The binder, a nanobody, covered a patch of loops and helices on a thiol-disulfide isomerase/thioredoxin from Paenibacillus. This surface took in an exposed tryptophan beside the cysteine pair, an acidic helix, and a loop with backbone available for hydrogen bonding.

Target sequence: MNRIDNQQQFQDEIAQDKYTIMKFDATWCPDCKNLDRFIGDIVSEHKDKSFFAVDSEQFDTLAEKYDVRGIPSLLVFRNGQKLDHLHSKFAKTPTQIREYLNKLAVSSAGK

Starting nanobody: EVQLVESGGGLVQPGGSLRLSCAASGFTVSDYHISWVRQAPGKGLEWIGRIDLDGNTYYNPSLKSLVTISRDNSKNTLYLQMNSLRAEDTATYYCARPLVWSSDFDPSNIGGLKYWGQGTTVTVSS

Predicted starting complex, target first:
Amino acid sequence: MNRIDNQQQFQDEIAQDKYTIMKFDATWCPDCKNLDRFIGDIVSEHKDKSFFAVDSEQFDTLAEKYDVRGIPSLLVFRNGQKLDHLHSKFAKTPTQIREYLNKLAVSSAGK
Amino acid sequence: EVQLVESGGGLVQPGGSLRLSCAASGFTVSDYHISWVRQAPGKGLEWIGRIDLDGNTYYNPSLKSLVTISRDNSKNTLYLQMNSLRAEDTATYYCARPLVWSSDFDPSNIGGLKYWGQGTTVTVSS
Repeated sequence: MNRIDNQQQFQDEIAQDKYTIMKFDATWCPDCKNLDRFIGDIVSEHKDKSFFAVDSEQFDTLAEKYDVRGIPSLLVFRNGQKLDHLHSKFAKTPTQIREYLNKLAVSSAGK
Repeated sequence: EVQLVESGGGLVQPGGSLRLSCAASGFTVSDYHISWVRQAPGKGLEWIGRIDLDGNTYYNPSLKSLVTISRDNSKNTLYLQMNSLRAEDTATYYCARPLVWSSDFDPSNIGGLKYWGQGTTVTVSS
């Protein structure tokens, strides 16, 4: 999963006319490290979406702006707007992440 | 804008009690693990305790018998009740919250606290 390197890159990626998933994390976060062990396979299942990791402490203004509280959190963007937020309580297992992303793809297809 | 404002400090006699308040704005207090921390004059920061999302409290073992943390979600406010105060409890008292949190994080970690109030000063003296 590619990481966000600067503010402008974050803005450019969320502006795309496709789902962009921003995973907010931190280097000290054990739950985040556990997620990283399995998220790669799930990302490969969703080629219609873009996925990026965002360090919450490096990008603290983004974490505050988008109401990131517990980590890891998955925030969904499209066309410059935050569309949804998978809170850390529900982002712990491969099943939780797969079900979430599959529902999101179905909703997009129905529009 | 995230703000924390402590109040209720003042002069108190040894053996006395005092309740400090931490009024929060710009966020909901039940969405974060929030800590009380103190700093005695010329000393480093000392973690007092914290309250989690569910209202569970955790304390510095050396202070546990002296303090109680509570929260009133309807007022978006935390409290620190202090009893049997001693001269060594003279300090500036802060409430602070992290930027972000993880459920598996060490509850005594001051280094993860991002937003701090201005502090309220407690002086324990005759």

All structures and binding outcomes here were predicted by computer, and none was measured. Each round mutated the template, the best design so far. Numbering is sequential along each chain, not by an antibody scheme, and residues are the binder's unless marked as the target's.

## Round 1: Position 53

L53→D replaced a CDR2 leucine that had no stable contact with the target. Predicted affinity rose sharply, and the variant became the template. The aspartate made no stable contact either, although Y32 gained a hydrogen bond to target D67 and L99 reached target A63. The contacts did not explain so large a gain.

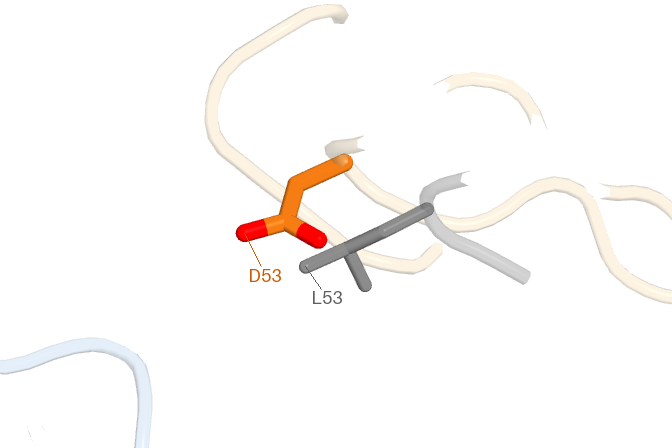
L53→D, with no target residue near enough to draw; close-ups show old side chains in gray, new ones in orange and target residues in blue. Only one of the repeated predictions is pictured each time, with dashes for its possible hydrogen bonds; the description keeps to bonds found in a majority of the models.

## Round 2: Positions 100 and 101

V100→I + W101→Y altered CDR3, where V100 nestled among target W28, S56, V68, R69 and I71. W101 lay against target R69 and G70 and paired its backbone with target R69 and I71. Predicted affinity fell. Tyrosine kept the pairing and hydrogen-bonded to target H87, but isoleucine lost target V68 and R69, perhaps fitting less well.

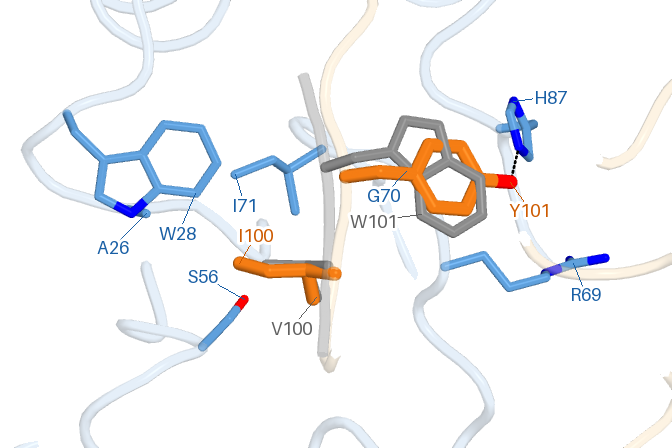
V100→I + W101→Y among target W28, S56, R69, I71 and H87.

## Round 3: Positions 101, 104 and 115

W101→F + D104→K + Y115→R changed the backbone-paired tryptophan, an aspartate beside target P30 and D31, and a tyrosine hydrogen-bonded to target E64. The result was a steep fall in predicted affinity. The pairing survived and R115 formed a salt bridge with target E64, but K114 lost its bridge to target D60. Adjacent positive charges may have competed.

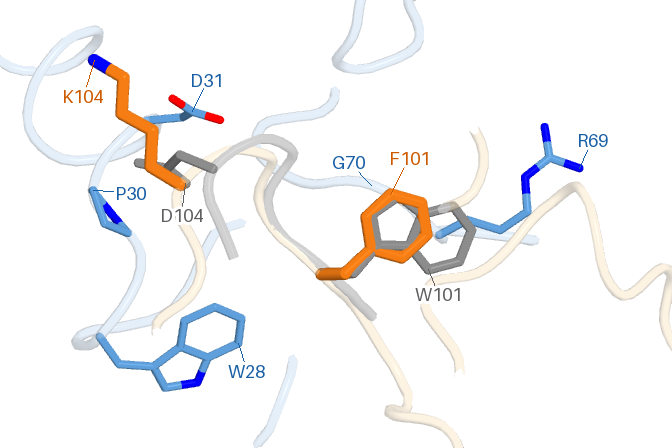
W101→F and D104→K near target P30, D31, R69 and G70.

## Round 4: Positions 102, 103 and 115

Before S102→Y + S103→W + Y115→H, S102 grazed the region around target C29, S103 hydrogen-bonded to target D31 and K92, and Y115 held target E64. Predicted affinity fell heavily, and the binder could not be placed reliably. Two large rings may have been too much for the serines' space.

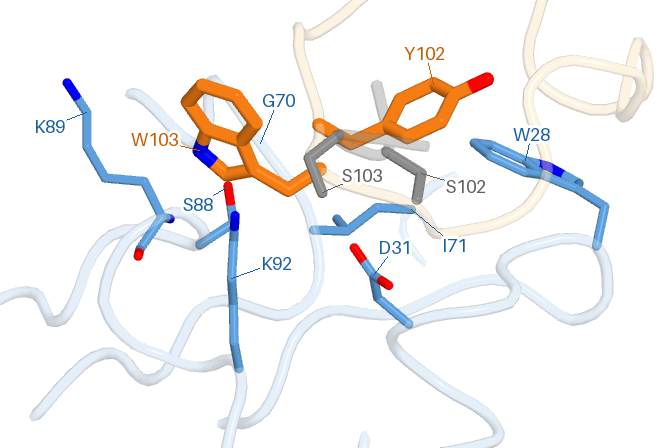
S102→Y and S103→W near target W28, D31, I71 and K92.

## Round 5: Positions 101 and 103

W101→Y + S103→E replaced the tryptophan on target R69 and G70 and the serine linking target D31 and K92. Predicted affinity held about level, so the template stayed. Y101 again bonded to target H87, while E103 rested against target K89 without the serine's hydrogen bonds. Gains and losses possibly cancelled.

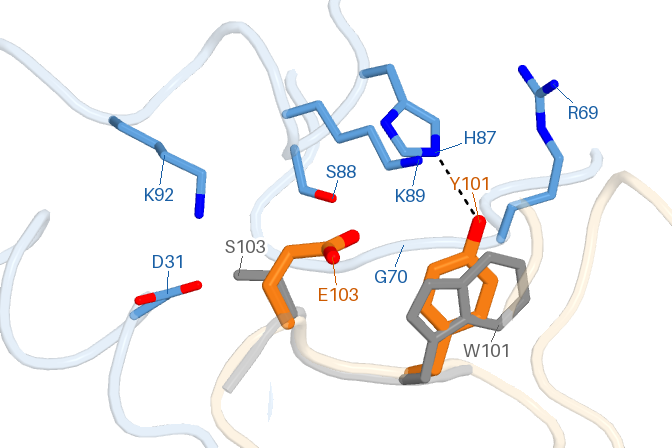
W101→Y + S103→E with target D31, R69, H87, K89 and K92.

## Round 6: Positions 101 and 104

W101→P + D104→S changed the residue paired with target R69 and I71, along with the one touching target P30. Predicted affinity fell sharply, leaving no dependable pose. Proline lacks an amide hydrogen and probably disrupted the backbone pairing.

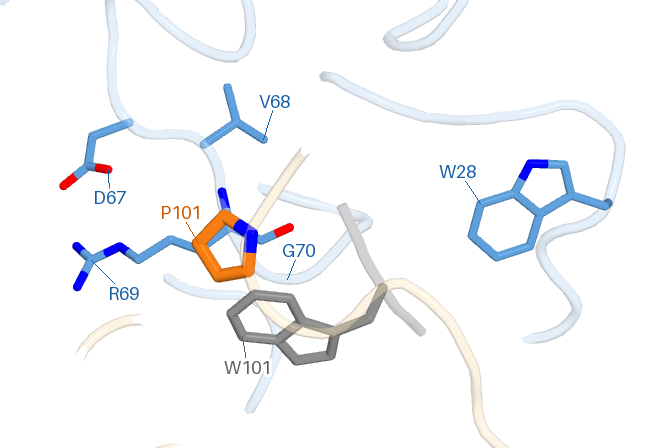
W101→P, overlaid on the template's pose, beside target V68, R69 and G70.

## Round 7: Positions 31 and 99

D31→T + L99→G removed the binder's CDR1 salt bridge to target R69 and a leucine lying across target E57, D60, A63 and E64. A large fall in predicted affinity followed, with the binding position uncertain. Glycine may have both emptied the leucine's site and loosened CDR3.

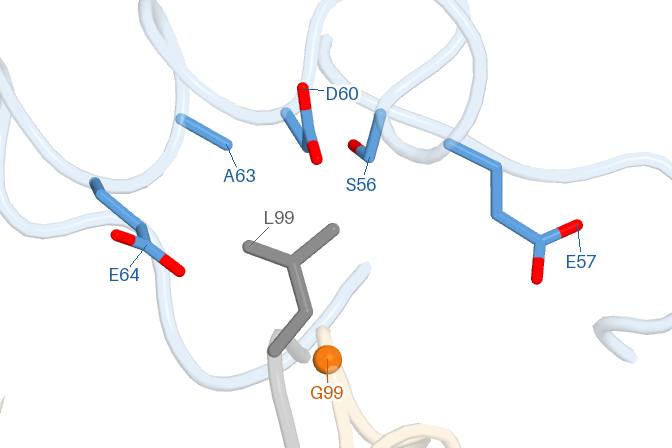
L99→G opposite target E57, D60, A63 and E64.

## Round 8: Positions 100, 101 and 103

V100→P + W101→G + S103→E altered the valine between target W28 and I71, the tryptophan on target R69, and the serine bonded to target D31 and K92. Predicted affinity fell far below the template's, and no clear pose emerged. Since E103 was tolerated in round 5, proline and glycine were the likelier causes.

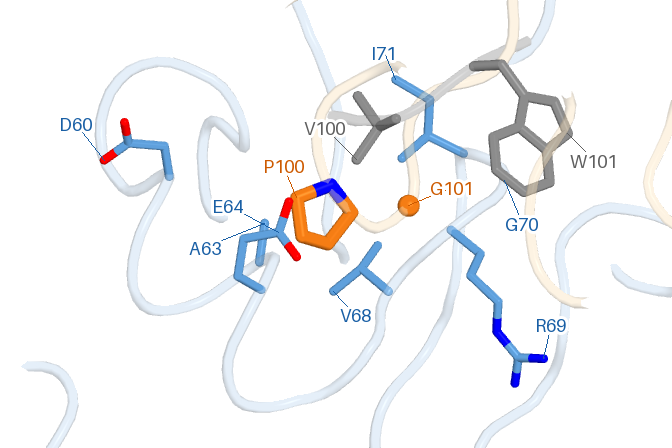
V100→P and W101→G, overlaid on the template's pose, near target V68, R69, G70 and I71.

## Round 9: Positions 32, 100 and 103

Y32→V + V100→W + S103→H replaced a CDR1 tyrosine touching target D67 and R69, the valine beside target W28, and the serine at target D31 and K92. Predicted affinity fell steeply, without a trustworthy model of the complex. Tryptophan plausibly overfilled the valine's site, though its effect was not isolated.

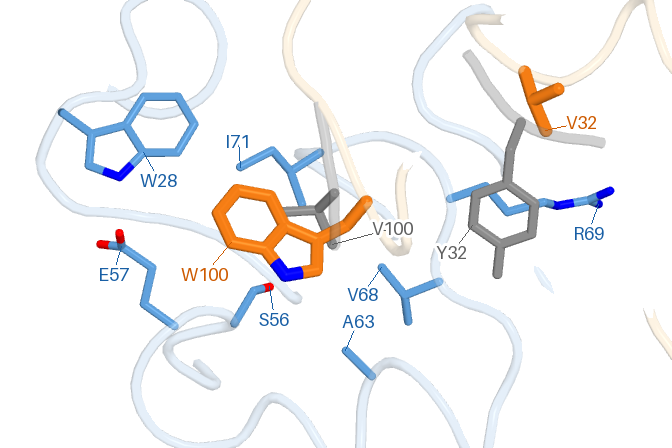
V100→W and Y32→V near target W28, S56, V68, R69 and I71.

## Round 10: Positions 103 and 105

S103→E + F105→A exchanged the serine bonded to target D31 and K92 and trimmed a phenylalanine resting on target W28. Predicted affinity rose, and both mutations entered the template. A105 had no lasting contact, but E103 hydrogen-bonded to target S88 and, through backbone, to target D31, while lying against target K89 and K92. D104 gained a salt bridge to target K92. Because E103 brought no net gain in round 5, removing the ring may have helped it settle beside the lysines.

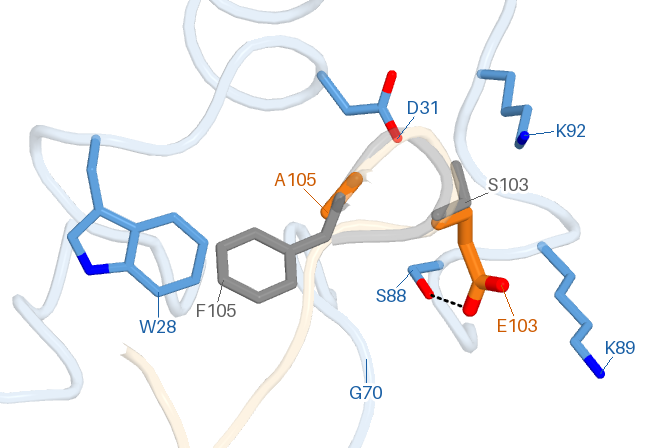
S103→E + F105→A with target W28, D31, S88, K89 and K92.

## Round 11: Positions 97, 99 and 104

R97→H + L99→S + D104→N changed an arginine bridged to target E64, the leucine on the acidic helix, and the aspartate bridged to target K92. Predicted affinity fell. N104 hydrogen-bonded to target D31, but H97 and S99 both let go of the helix, which probably cost more.

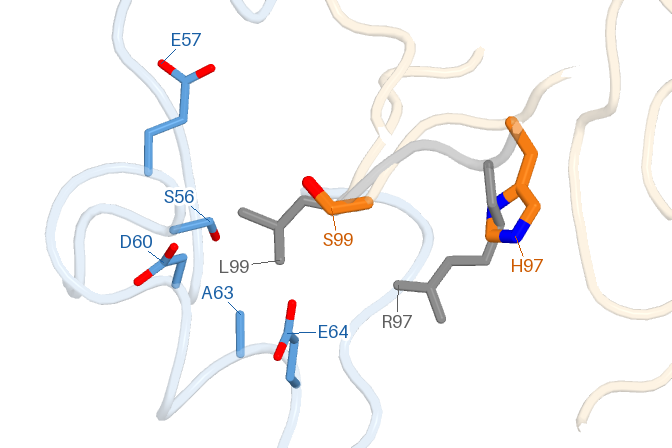
L99→S and R97→H facing target E57, D60, A63 and E64.

## Round 12: Position 101

W101→M put a flexible chain in place of the ring covering target R69 and G70. This alone made predicted affinity fall sharply. Methionine kept the same contacts, yet Y32, D54 and R97 lost their polar links to target D67, K89 and E64, respectively. The broad ring may have steadied the whole binder's orientation.

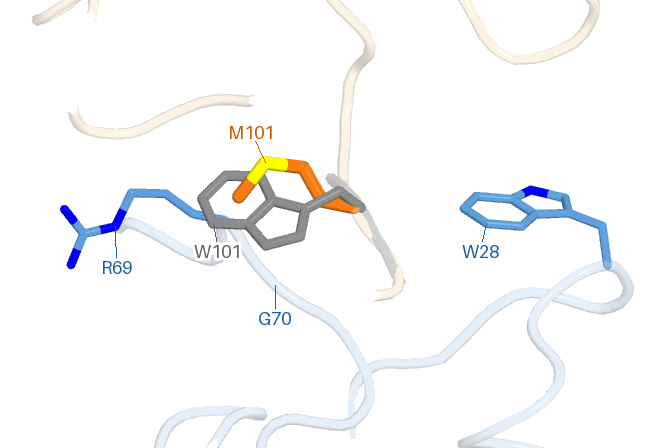
W101→M beside target W28, R69 and G70.

## Round 13: Position 101

W101→E swapped the same ring on target R69 and G70 for an acid. The fall in predicted affinity was large, and the binder found no convincing placement. Despite the nearby arginine, charge apparently could not substitute for a flat packing surface.

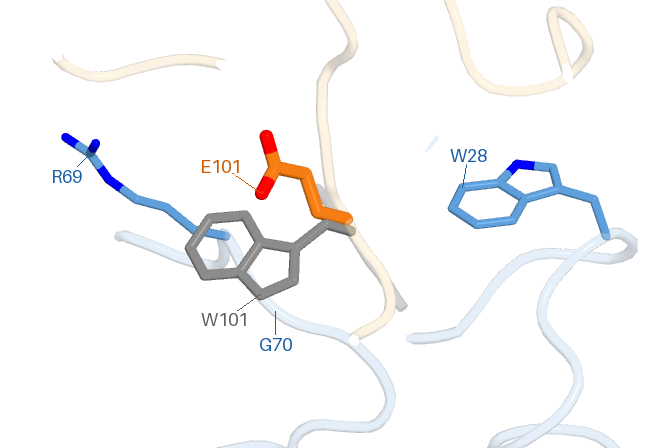
W101→E beside target W28, R69 and G70.

## Round 14: Position 114

K114→A removed the lysine that formed a salt bridge with target D60. Predicted affinity fell. Alanine made no persistent contact, and D104 also lost its bridge to target K92. A positive charge facing the acidic helix therefore seemed useful here.

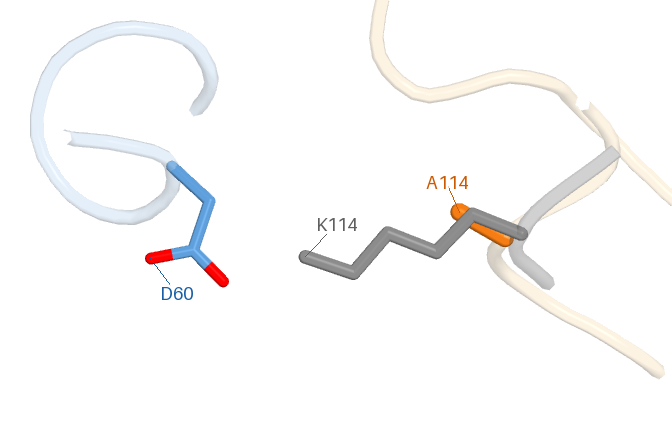
K114→A opposite target D60.

## Round 15: Positions 32, 101 and 115

Y32→Q + W101→Y + Y115→N changed three aromatics, which touched target D67 and R69, target R69 and G70, and target E64, respectively. Together they brought a fall in predicted affinity. Y101 bonded to target H87, but Q32 only brushed target R69 and N115 disengaged. Losing the two original tyrosines was the likely cost.

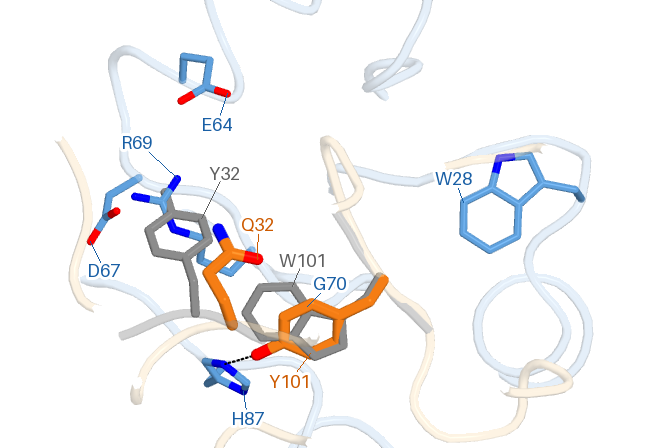
W101→Y and Y32→Q near target D67, R69, G70 and H87.

## Round 16: Position 112

G112→V added a side chain where CDR3 had no regular contact with the target. Predicted affinity was essentially unchanged, and the mutation was not kept. Valine reached target W28, a gain perhaps offset by the loss of D104's bridge to target K92.

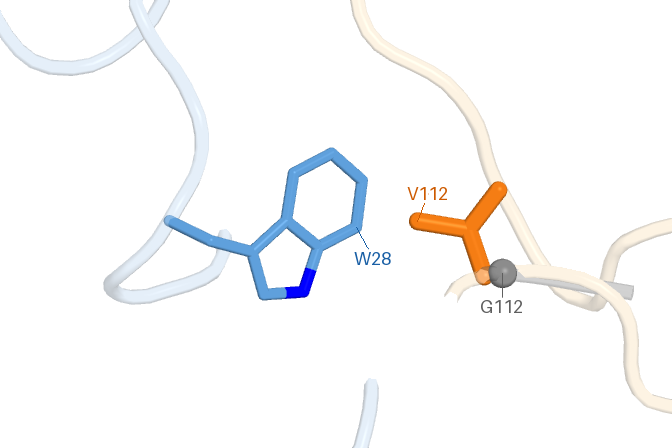
G112→V next to target W28.

## Round 17: Position 31

D31→Q neutralized the binder's aspartate that leaned on target R69. Predicted affinity hardly moved, and the template was retained. Glutamine made the same contact, suggesting that this template did not need the charge.

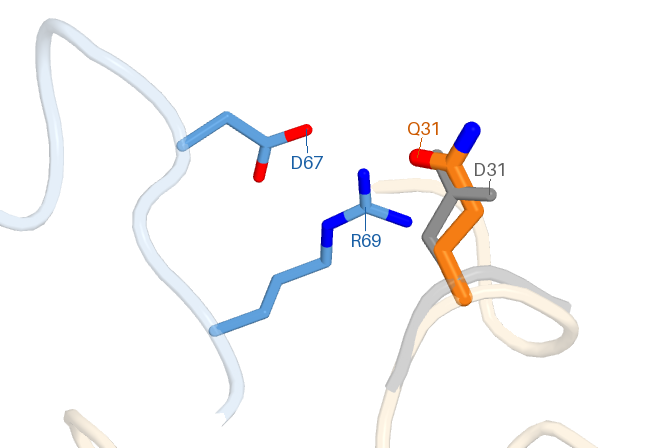
Binder D31→Q near target D67 and R69.

## Round 18: Positions 31, 104 and 112

D31→P + D104→G + G112→V changed the binder's aspartate on target R69, another that bridged to target K92 but sat near the like-charged target D31, and the uninvolved glycine. Predicted affinity rose, and all three were carried forward. P31 stayed on target R69, V112 met target W28, and G104 and S102 gained hydrogen bonds involving backbone at target D31. As G112→V alone had been neutral, relief of repulsion at position 104 was a plausible contributor, although E103 now approached the same acid.

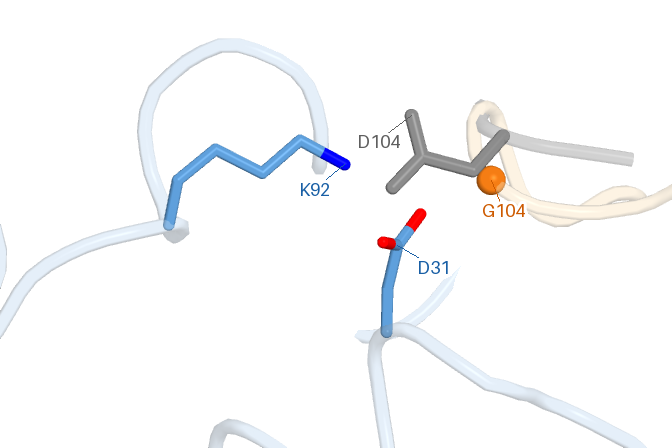
D104→G with target D31 and K92.

## Round 19: Position 99

L99→F enlarged the leucine spanning target E57, D60, A63 and E64. Predicted affinity fell. Phenylalanine missed target E57, R97 lost its bridge to target E64, and Y32 lost its bond to target D67. The ring may have pushed its neighbours out of place.

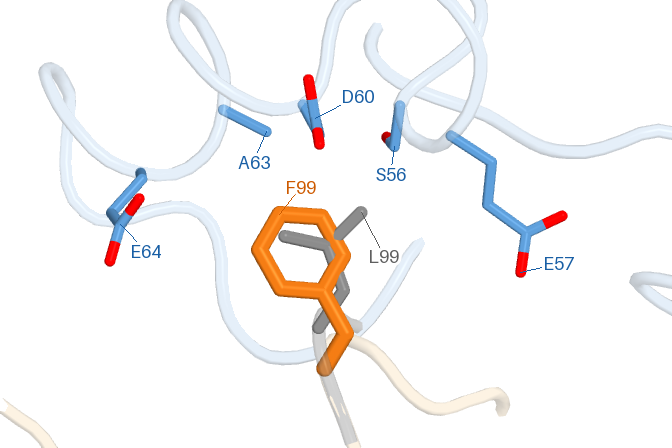
L99→F against target E57, D60, A63 and E64.

## The resulting design

The best design overall came from round 18, with predicted affinity far above that of the start. It carried D31→P + L53→D + S103→E + D104→G + F105→A + G112→V. In its confidently modelled interface, D53 and D54 both formed salt bridges with target K89, a possible explanation for round 1.

Final sequence: EVQLVESGGGLVQPGGSLRLSCAASGFTVSPYHISWVRQAPGKGLEWIGRIDDDGNTYYNPSLKSLVTISRDNSKNTLYLQMNSLRAEDTATYYCARPLVWSEGADPSNIGVLKYWGQGTTVTVSS

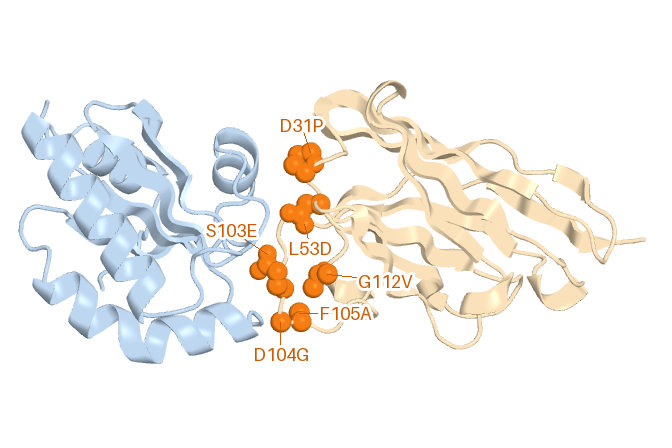
The final complex, with the target in pale blue, the binder in pale orange and side chains that differ from the start as orange spheres.

## What the target wants from a binder

The predictions favored an interface carried by CDR3: leucine at 99 on the acidic helix, a compact valine at 100 between target W28 and I71, and a broad aromatic at 101 with its backbone paired to target R69 and I71. Tryptophan served well there, and tyrosine was tolerated in one combination.

Around this core, they favored matching the target's charges. R97, K114 and Y115 faced target D60 and E64, acids at 53, 54 and 103 faced target K89 and K92, and Y32 held target D67 and R69. The best design kept small residues at 102, 104 and 105, near target P30 and D31.

The clearest things to avoid were methionine or glutamate at 101, phenylalanine at 99, and loss of the lysine at 114, each of which lowered predicted affinity alone. Proline or glycine within 99–101, and large rings at 100, 102 or 103, also fared poorly, though they were tried only alongside other mutations.